The target is an RNase H type-1 domain-containing protein from Solanum, possibly just one domain of it. The binding site combines an exposed strand with a largely hydrophobic patch on a nearby helix. Every structure and binding outcome here is computed, and none is measured.

Target sequence: MCKEIRSLCKLLEKCIHDSKVTAVRWIKPPEKWVKLNTDGSALSNPGNIRAGGVLRNHKGELLFAFSVPLGEGTNNQAEVEATLFGLTWCDQLNYNKVILEVDSQLLVDWFLNNKTTLWSNSSQMQRLQQLSSNFPQLKCTYTL

Starting minibinder, 63 residues: QERRPRSYTVTISESENSDGRRTLRVVIESDDALIIAYVRDIDAALDFIRRFLGDNAELRVEE

Modelled complex:
Amino acid sequence: MCKEIRSLCKLLEKCIHDSKVTAVRWIKPPEKWVKLNTDGSALSNPGNIRAGGVLRNHKGELLFAFSVPLGEGTNNQAEVEATLFGLTWCDQLNYNKVILEVDSQLLVDWFLNNKTTLWSNSSQMQRLQQLSSNFPQLKCTYTL
Amino acid sequence: QERRPRSYTVTISESENSDGRRTLRVVIESDDALIIAYVRDIDAALDFIRRFLGDNAELRVEE
């Protein structure tokens, strides 16, 4: 984990020469909100998948973080499972105003269409819909 | 897809947020998993651990 973070930092430093580094960097949430960033990954697709994520407050302070195995699955399953894991613990830790920020266009589209699209009928997405209903204020944004 | 119970090491330590307020840092880890939570007090830490590990988990405290 630490070596991967260092590699990402090094790559970002090499990109500073563009007149437009519009890397929308992590933007802190407003006061009283928390931001949950999740990532699902697979060694092969399908293959062993993992869920990771971090929850931070309006000052950028870490509230919760995880890196857990999910067994076998696809990249898309890993992305949804990472969101399920993170939101489960947002709920259990009593965070009621959550910005979910993901690198999954499928999840962002699902949230934008008010969770009513036809692909919402999978059991995994039905679990996500049920969990999402526990949050009075939940927003989903895409990570660039 | 089978998720078996695993043996986890749970560490609770004192921490301080940016406002200087004391919190507790709970780390739950195994050879392939890492979970970190910052909670306000020991009651919250134990509740978090119980909810994560379930009712039948055996806990050992280390300092």
């Amino acid at each position: 984990m630490c070596k991967e973070i260092r590699s990402l930092c090094k790559l970002l430093e090499k990109c500073i020469h563009d007149s437009k580094v519009t890397a929308v960097r992590w933007i802190k949430p407003p006061e009283k909100w928390v931001k949950l960033n999740t990532d699902g990954s697979a060694l092969s697709n399908p293959g062993n998948i993992r869920a990771g994520g971090v929850l931070r407050n309006h000052k950028g302070e870490l509230l919760f973080a995880f890196s857990v195995p999910l067994g076998e699955g696809t990249n898309n399953q890993a992305e949804v499972e990472a969101t399920l894991f993170g939101l489960t613990w947002c709920d259990q830790l009593n965070y009621n105003k959550v910005i979910l920020e993901v690198d999954s266009q499928l999840l962002v589209d699902w949230f934008l269409n008010n969770k009513t699209t036809l692909w919402s009928n999978s059991s995994q997405m039905q679990r996500l819909q049920q969990l999402s209903s526990n949050f009075p204020q939940l927003k989903c944004t895409y990570t660039l | 897809q089978e998720r078996r119970p695993r043996s986890y090491t749970v560490t609770i330590s004192e921490s301080e947020n940016s406002d200087g307020r004391r919190t507790l840092r709970v780390v739950i880890e195994s050879d392939d998993a890492l979970i970190i939570a910052y909670v306000r007090d020991i009651d919250a830490a134990l509740d978090f651990i119980r909810r994560f590990l379930g009712d039948n988990a055996e806990l050992r405290v280390e300092e």

The binder's third strand pairs with the target's strand, its L34, I36 and Y38 making backbone hydrogen bonds to target S67, A65 and L63, respectively. On the binder's helix, F48, R51 and F52 gather around target W89, while binder loops reach target R50, K59, E61 and P69.

## Round 1: position 34

Changing L to F at position 34 leaves the predicted hold neither tighter nor looser. The ring adds contact with target A65, F66 and S67, and the backbone bond remains. Next door, binder I35 trades target V68 for F85. The extra contact brings no clear benefit, so leucine stays.

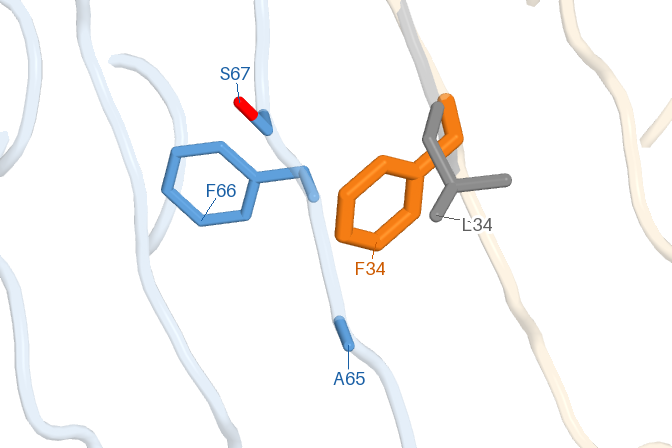
L to F at position 34, with the old side chain gray, the new one orange, and target A65, F66 and S67 blue. Each close-up shows one of several predicted models, with close polar atoms joined by dashes; only those that persist from model to model count as bonds in the text.

## Round 2: positions 3, 18, 35 and 51

Together, R to S at position 3, S to Y at 18, I to Y at 35 and R to M at 51 hurt predicted binding. The variant cannot be placed reliably, so only the old contacts offer clues. Tyrosine may crowd the spot where I35 meets target F64 and V68, and methionine cannot reproduce arginine's hydrogen bonds to target Q92.

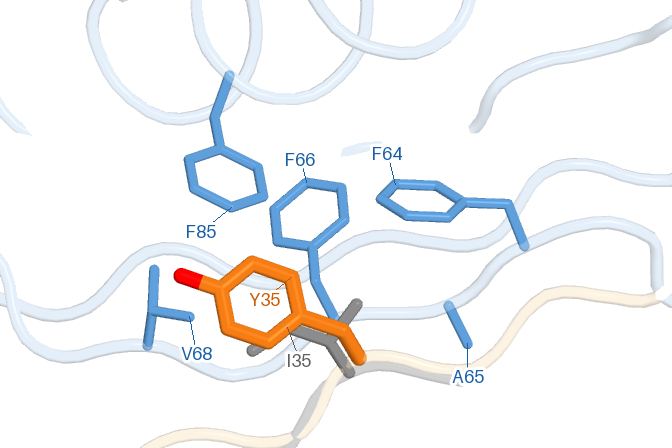
I to Y at position 35, overlaid on the earlier pose near target F64, V68 and F85.

## Round 3: position 35

With I to L at position 35, predicted affinity is on a par with the best design so far. The binder shifts, and this strand residue keeps target F64 while exchanging V68 for F85. Either hydrophobic shape seems acceptable, and isoleucine stays.

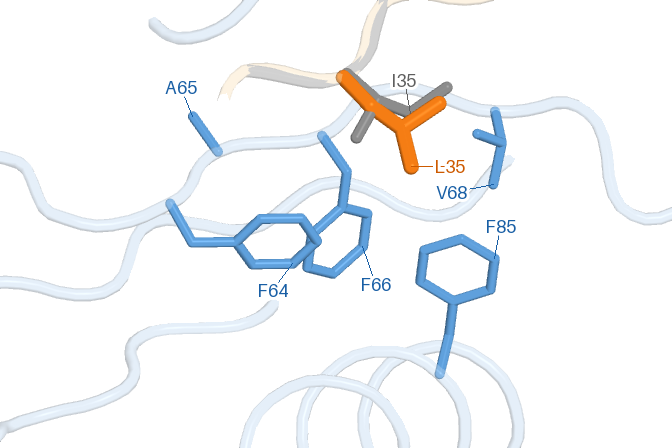
I to L at position 35 near target F64, V68 and F85, with the old binder overlaid on the new pose.

## Round 4: position 3

The takeaway for R to P at position 3 is that predicted binding holds steady. Neither loop residue makes lasting contact with the target. Binder F52 picks up target F85, but the change is not kept.

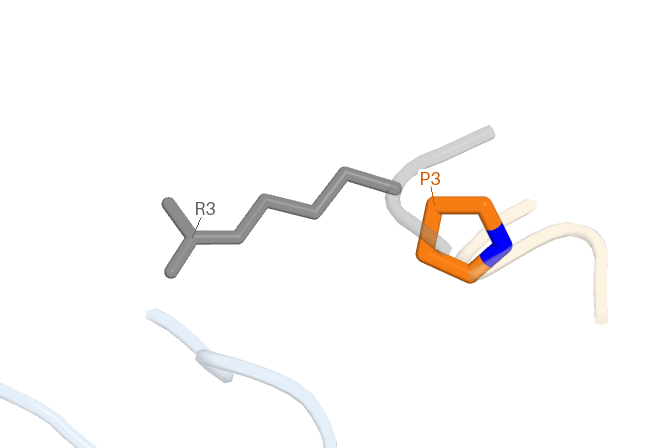
R to P at position 3, with the old binder overlaid on the new pose and no target residue nearby.

## Round 5: positions 19, 36, 48 and 51

With D to H at position 19, I to V at 36, F to Y at 48 and R to Y at 51, the binder is expected to underperform the best design so far. No dependable pose emerges. Possible costs include losing the salt bridge from D19 to target K59 and introducing a hydroxyl where F48 meets target F64 and W89.

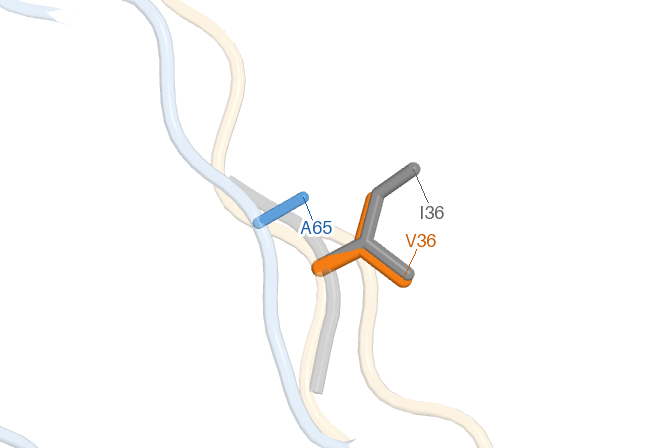
I to V at position 36, beside target A65.

## Round 6: position 34

Changing L to W at position 34 makes the modelled hold neither tighter nor looser. The pose shifts, and tryptophan lies against target A65, F66 and S67 with the backbone bond intact. As with phenylalanine, covering this surface seems to add little, and leucine stays.

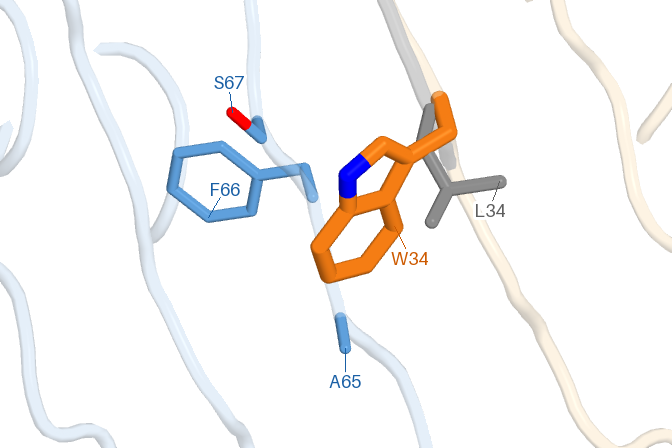
L to W at position 34, beside target A65, F66 and S67.

## Round 7: positions 32, 34, 48 and 51

Combining D to H at position 32, L to A at 34, F to Y at 48 and R to V at 51 hurts predicted binding. The binder's placement is uncertain. Valine cannot supply arginine's hydrogen bonds to target Q92 and may be too short to reach W89, though any of the four changes could contribute.

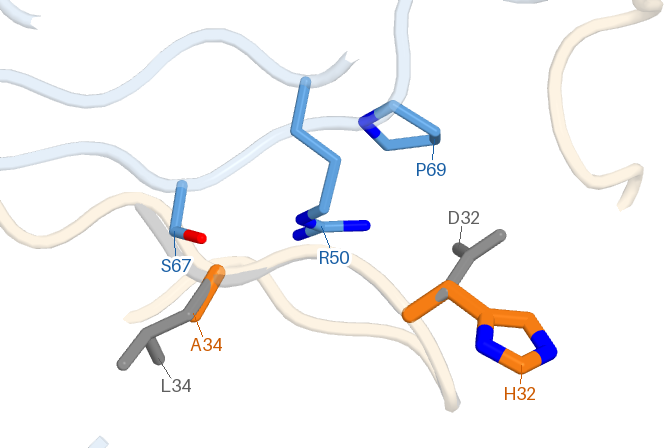
L to A at position 34 and D to H at 32, overlaid on the earlier pose near target R50, S67 and P69.

## Round 8: positions 3, 34, 35 and 36

The variant with R to W at position 3, L to Q at 34, and I to Y at both 35 and 36 shows a large loss of predicted affinity. There is no trustworthy pose to inspect. Three consecutive changes fall on the pairing strand, where two bulky tyrosines might disturb the backbone bonds to target A65 and S67. The starting sequence remains the best design so far.

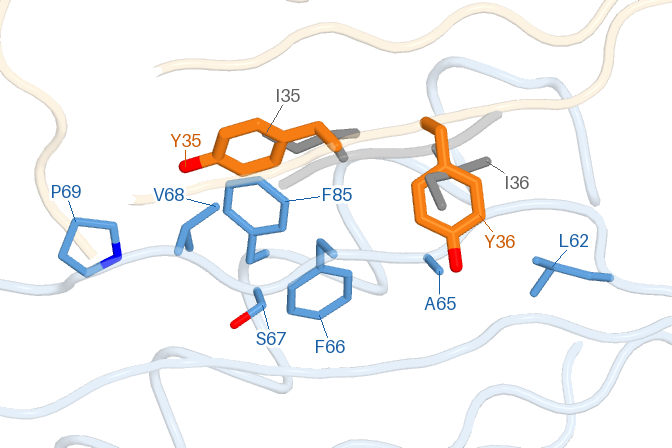
I to Y at positions 35 and 36, overlaid on the earlier pose near target L62, A65, V68 and F85.

## Round 9: position 55

For D to Q at position 55, the takeaway is that predicted binding improves greatly. Aspartate at this helix position has no stable target contact, whereas glutamine rests against target W89. Being longer and uncharged, it probably reaches the aromatic surface without the cost of stripping water from a charge. This change is carried forward.

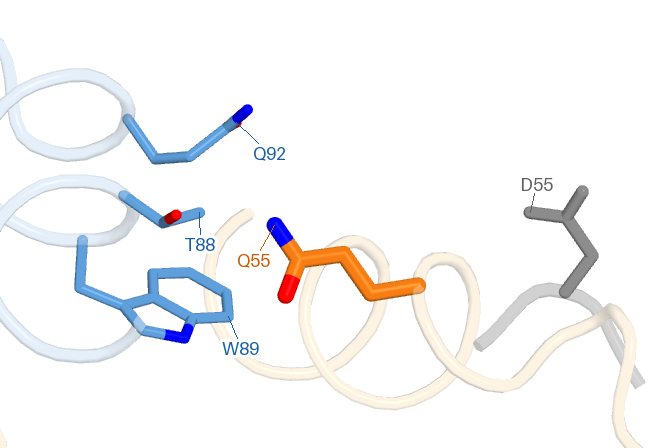
D to Q at position 55 near target T88, W89 and Q92, with the old binder overlaid on the new pose.

## Round 10: positions 33, 34, 35 and 56

With A to V at position 33, L to F at 34, I to A at 35 and N to F at 56, the binder is expected to outbind the best design so far. On the helix, F56 meets target V68 and F85, where asparagine has no lasting contact. On the strand, position 33 moves from target V68 to P69, position 34 keeps its backbone bond, and position 35 gives up target F64 and V68, only grazing A65 and F66.

The pose shifts, adding contacts from binder R51 to target Q92 and binder F52 to target F85, plus a hydrogen bond from Q55 to target W89. Shrinking position 35 may let the helix settle closer, but no change is isolated here. All four are carried forward.

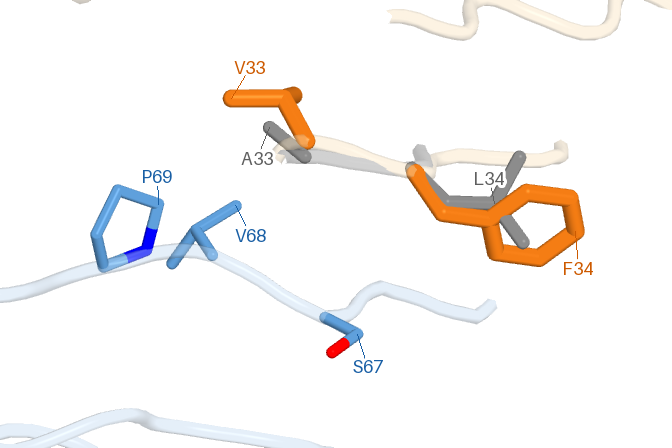
L to F at position 34 and A to V at 33, beside target S67, V68 and P69.

## Round 11: position 2

Changing E to P at position 2 leaves the predicted hold much the same. This loop position has no steady partner on the target before or after, and glutamate stays.

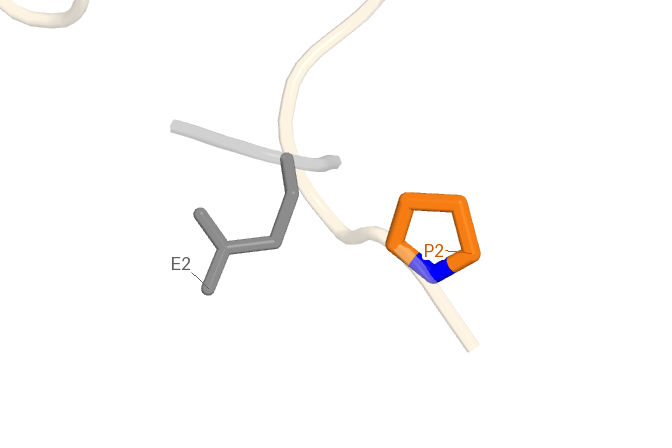
E to P at position 2, with the old binder overlaid on the new pose and no target residue nearby.

## Round 12: position 32

The D to F change at position 32 is neutral for predicted binding. Both loop residues touch target P69 and make a backbone hydrogen bond to target R50, suggesting that the side chain matters little. Binder V33 slips from target P69 to V68. Aspartate stays.

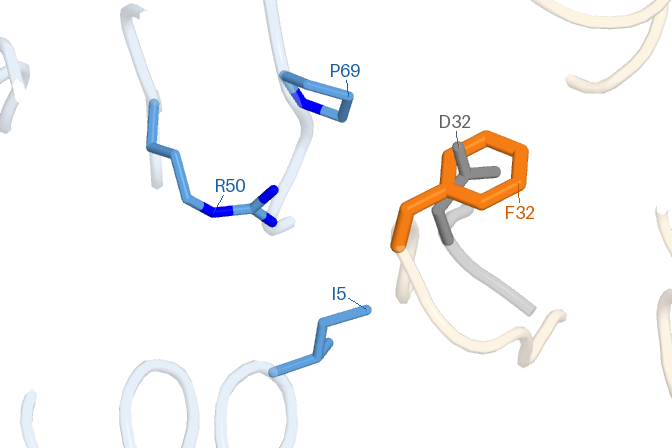
D to F at position 32, beside target I5, R50 and P69.

## Round 13: positions 19, 32, 34 and 37

The variant with D to Y at position 19, D to E at 32, F to R at 34 and A to M at 37 loses predicted affinity. Positions 32 and 34 keep their contacts, and methionine reaches target F64, W89 and L93, well beyond alanine's light touch. However, tyrosine reduces the salt bridge with target K59 to simple packing, and binder R51 loses its hold on target Q92. The missing charge pair, or crowding by methionine, may outweigh the added contact.

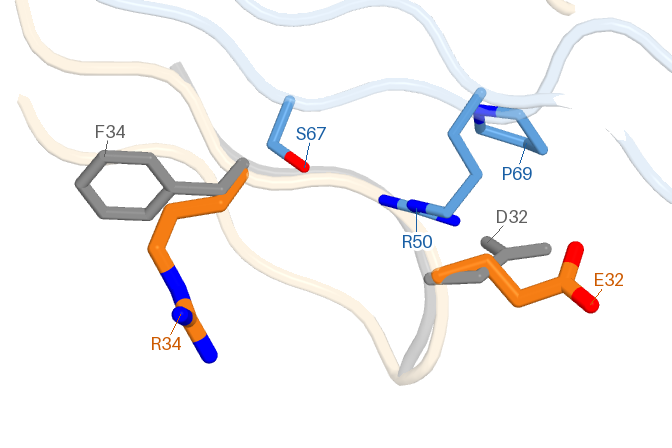
F to R at position 34 and D to E at 32, beside target R50, S67 and P69.

## Round 14: position 62

The takeaway for E to V at position 62 is that computed binding holds steady. Neither loop residue engages the target consistently, and the change is not kept.

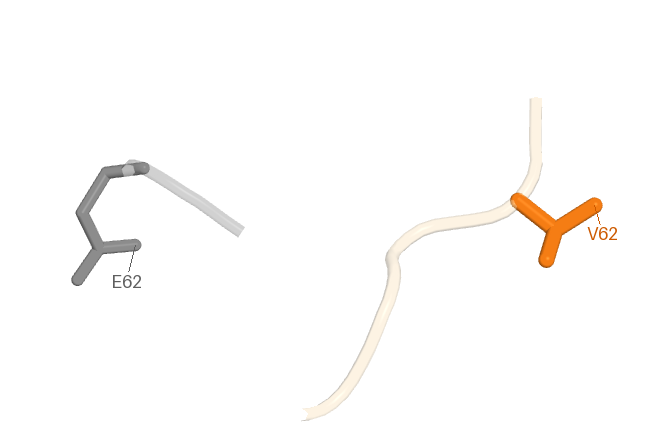
E to V at position 62, with the old binder overlaid on the new pose and no target residue nearby.

## Round 15: position 52

With F to V at position 52, the binder is expected to fall far behind the best design so far. Phenylalanine lies against target F85 and W89, while valine merely brushes F85. Its helix neighbours suffer too: F48 loses target F64, R51 its packing against target Q92, and Q55 its hydrogen bond to target W89. The ring appears to seat the whole helix, and it stays.

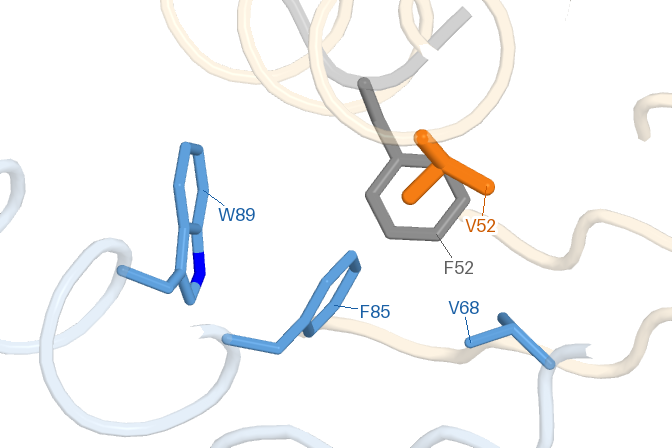
F to V at position 52, beside target V68, F85 and W89.

## Round 16: position 34

Changing F to L at position 34 makes the predicted hold neither tighter nor looser. The backbone bond to target S67 persists, although binder V33 loses target P69. This reversal suggests that the gain in round 10 comes from the other changes. Phenylalanine stays.

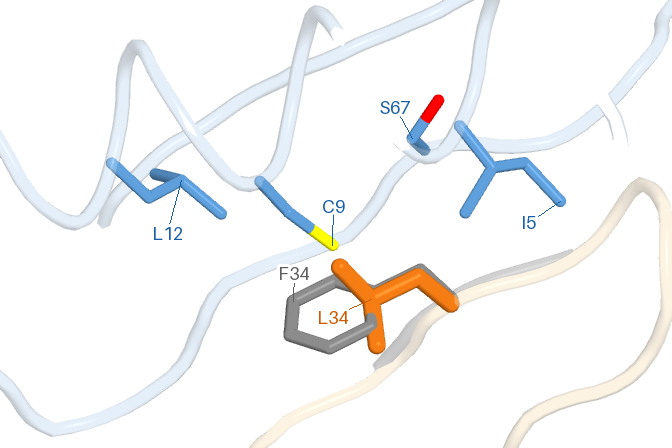
F to L at position 34 near target I5, C9, L12 and S67, with the old binder overlaid on the new pose.

## Round 17: positions 34, 36, 51 and 55

Combining F to R at position 34, I to M at 36, R to N at 51 and Q to E at 55 brings a large loss of predicted affinity. The strand's backbone bonds survive, though position 36 stops packing against target A65. Asparagine keeps target W89 but loses Q92, and glutamate only skims F85 and W89, without glutamine's hydrogen bond. A penalty for negative charge at 55 would fit round 9, but cannot be separated from the other changes.

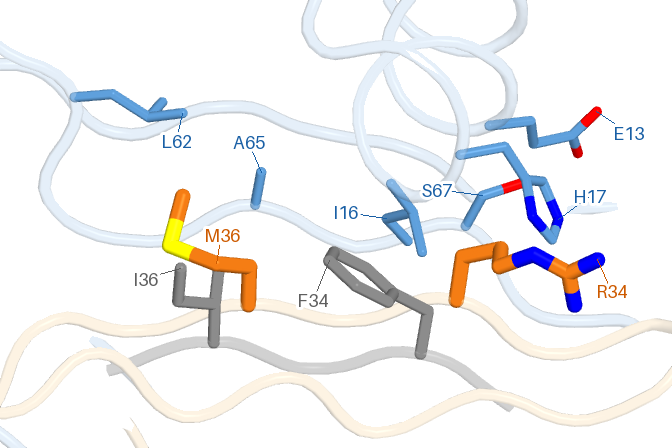
F to R at position 34 and I to M at 36, near target residues including L62, A65 and S67.

## What the predictions favor

The best design overall comes from round 10 and is predicted to bind far better than the start. It carries V33, F34, A35, Q55 and F56.

Final sequence: QERRPRSYTVTISESENSDGRRTLRVVIESDDVFAIAYVRDIDAALDFIRRFLGQFAELRVEE

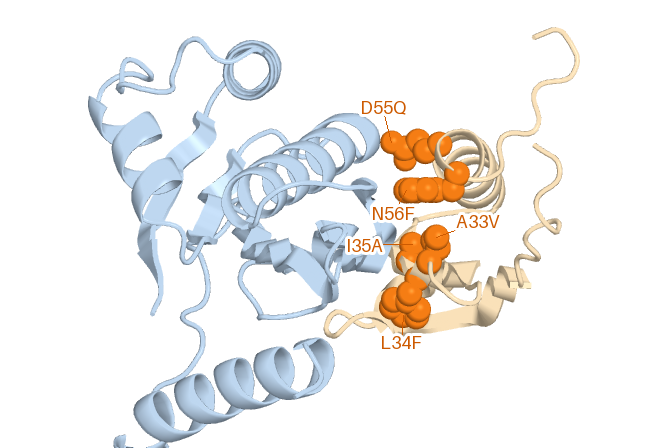
The final complex, with the target pale blue, the binder pale orange and side chains that differ from the start as orange spheres.

The predictions favor a binder that pairs a strand with target L63, A65 and S67 and lays a helix over target F85 and W89. The clearest preferences are on that helix: a large aromatic side chain at 52, and neutral glutamine over an acid at 55. Phenylalanine at 56, alanine at 35 and valine at 33 are supported as a group. Binder position 34 seems to work through its backbone, accepting leucine, phenylalanine or tryptophan, while the single changes tried at 2, 3, 32 and 62 make little difference.

The predictions most directly disfavor shrinking binder F52. They also lean against tyrosine at 35 or 48, and toward keeping binder D19 and R51 for their polar bonds to target K59 and Q92, although that evidence comes only from combined changes.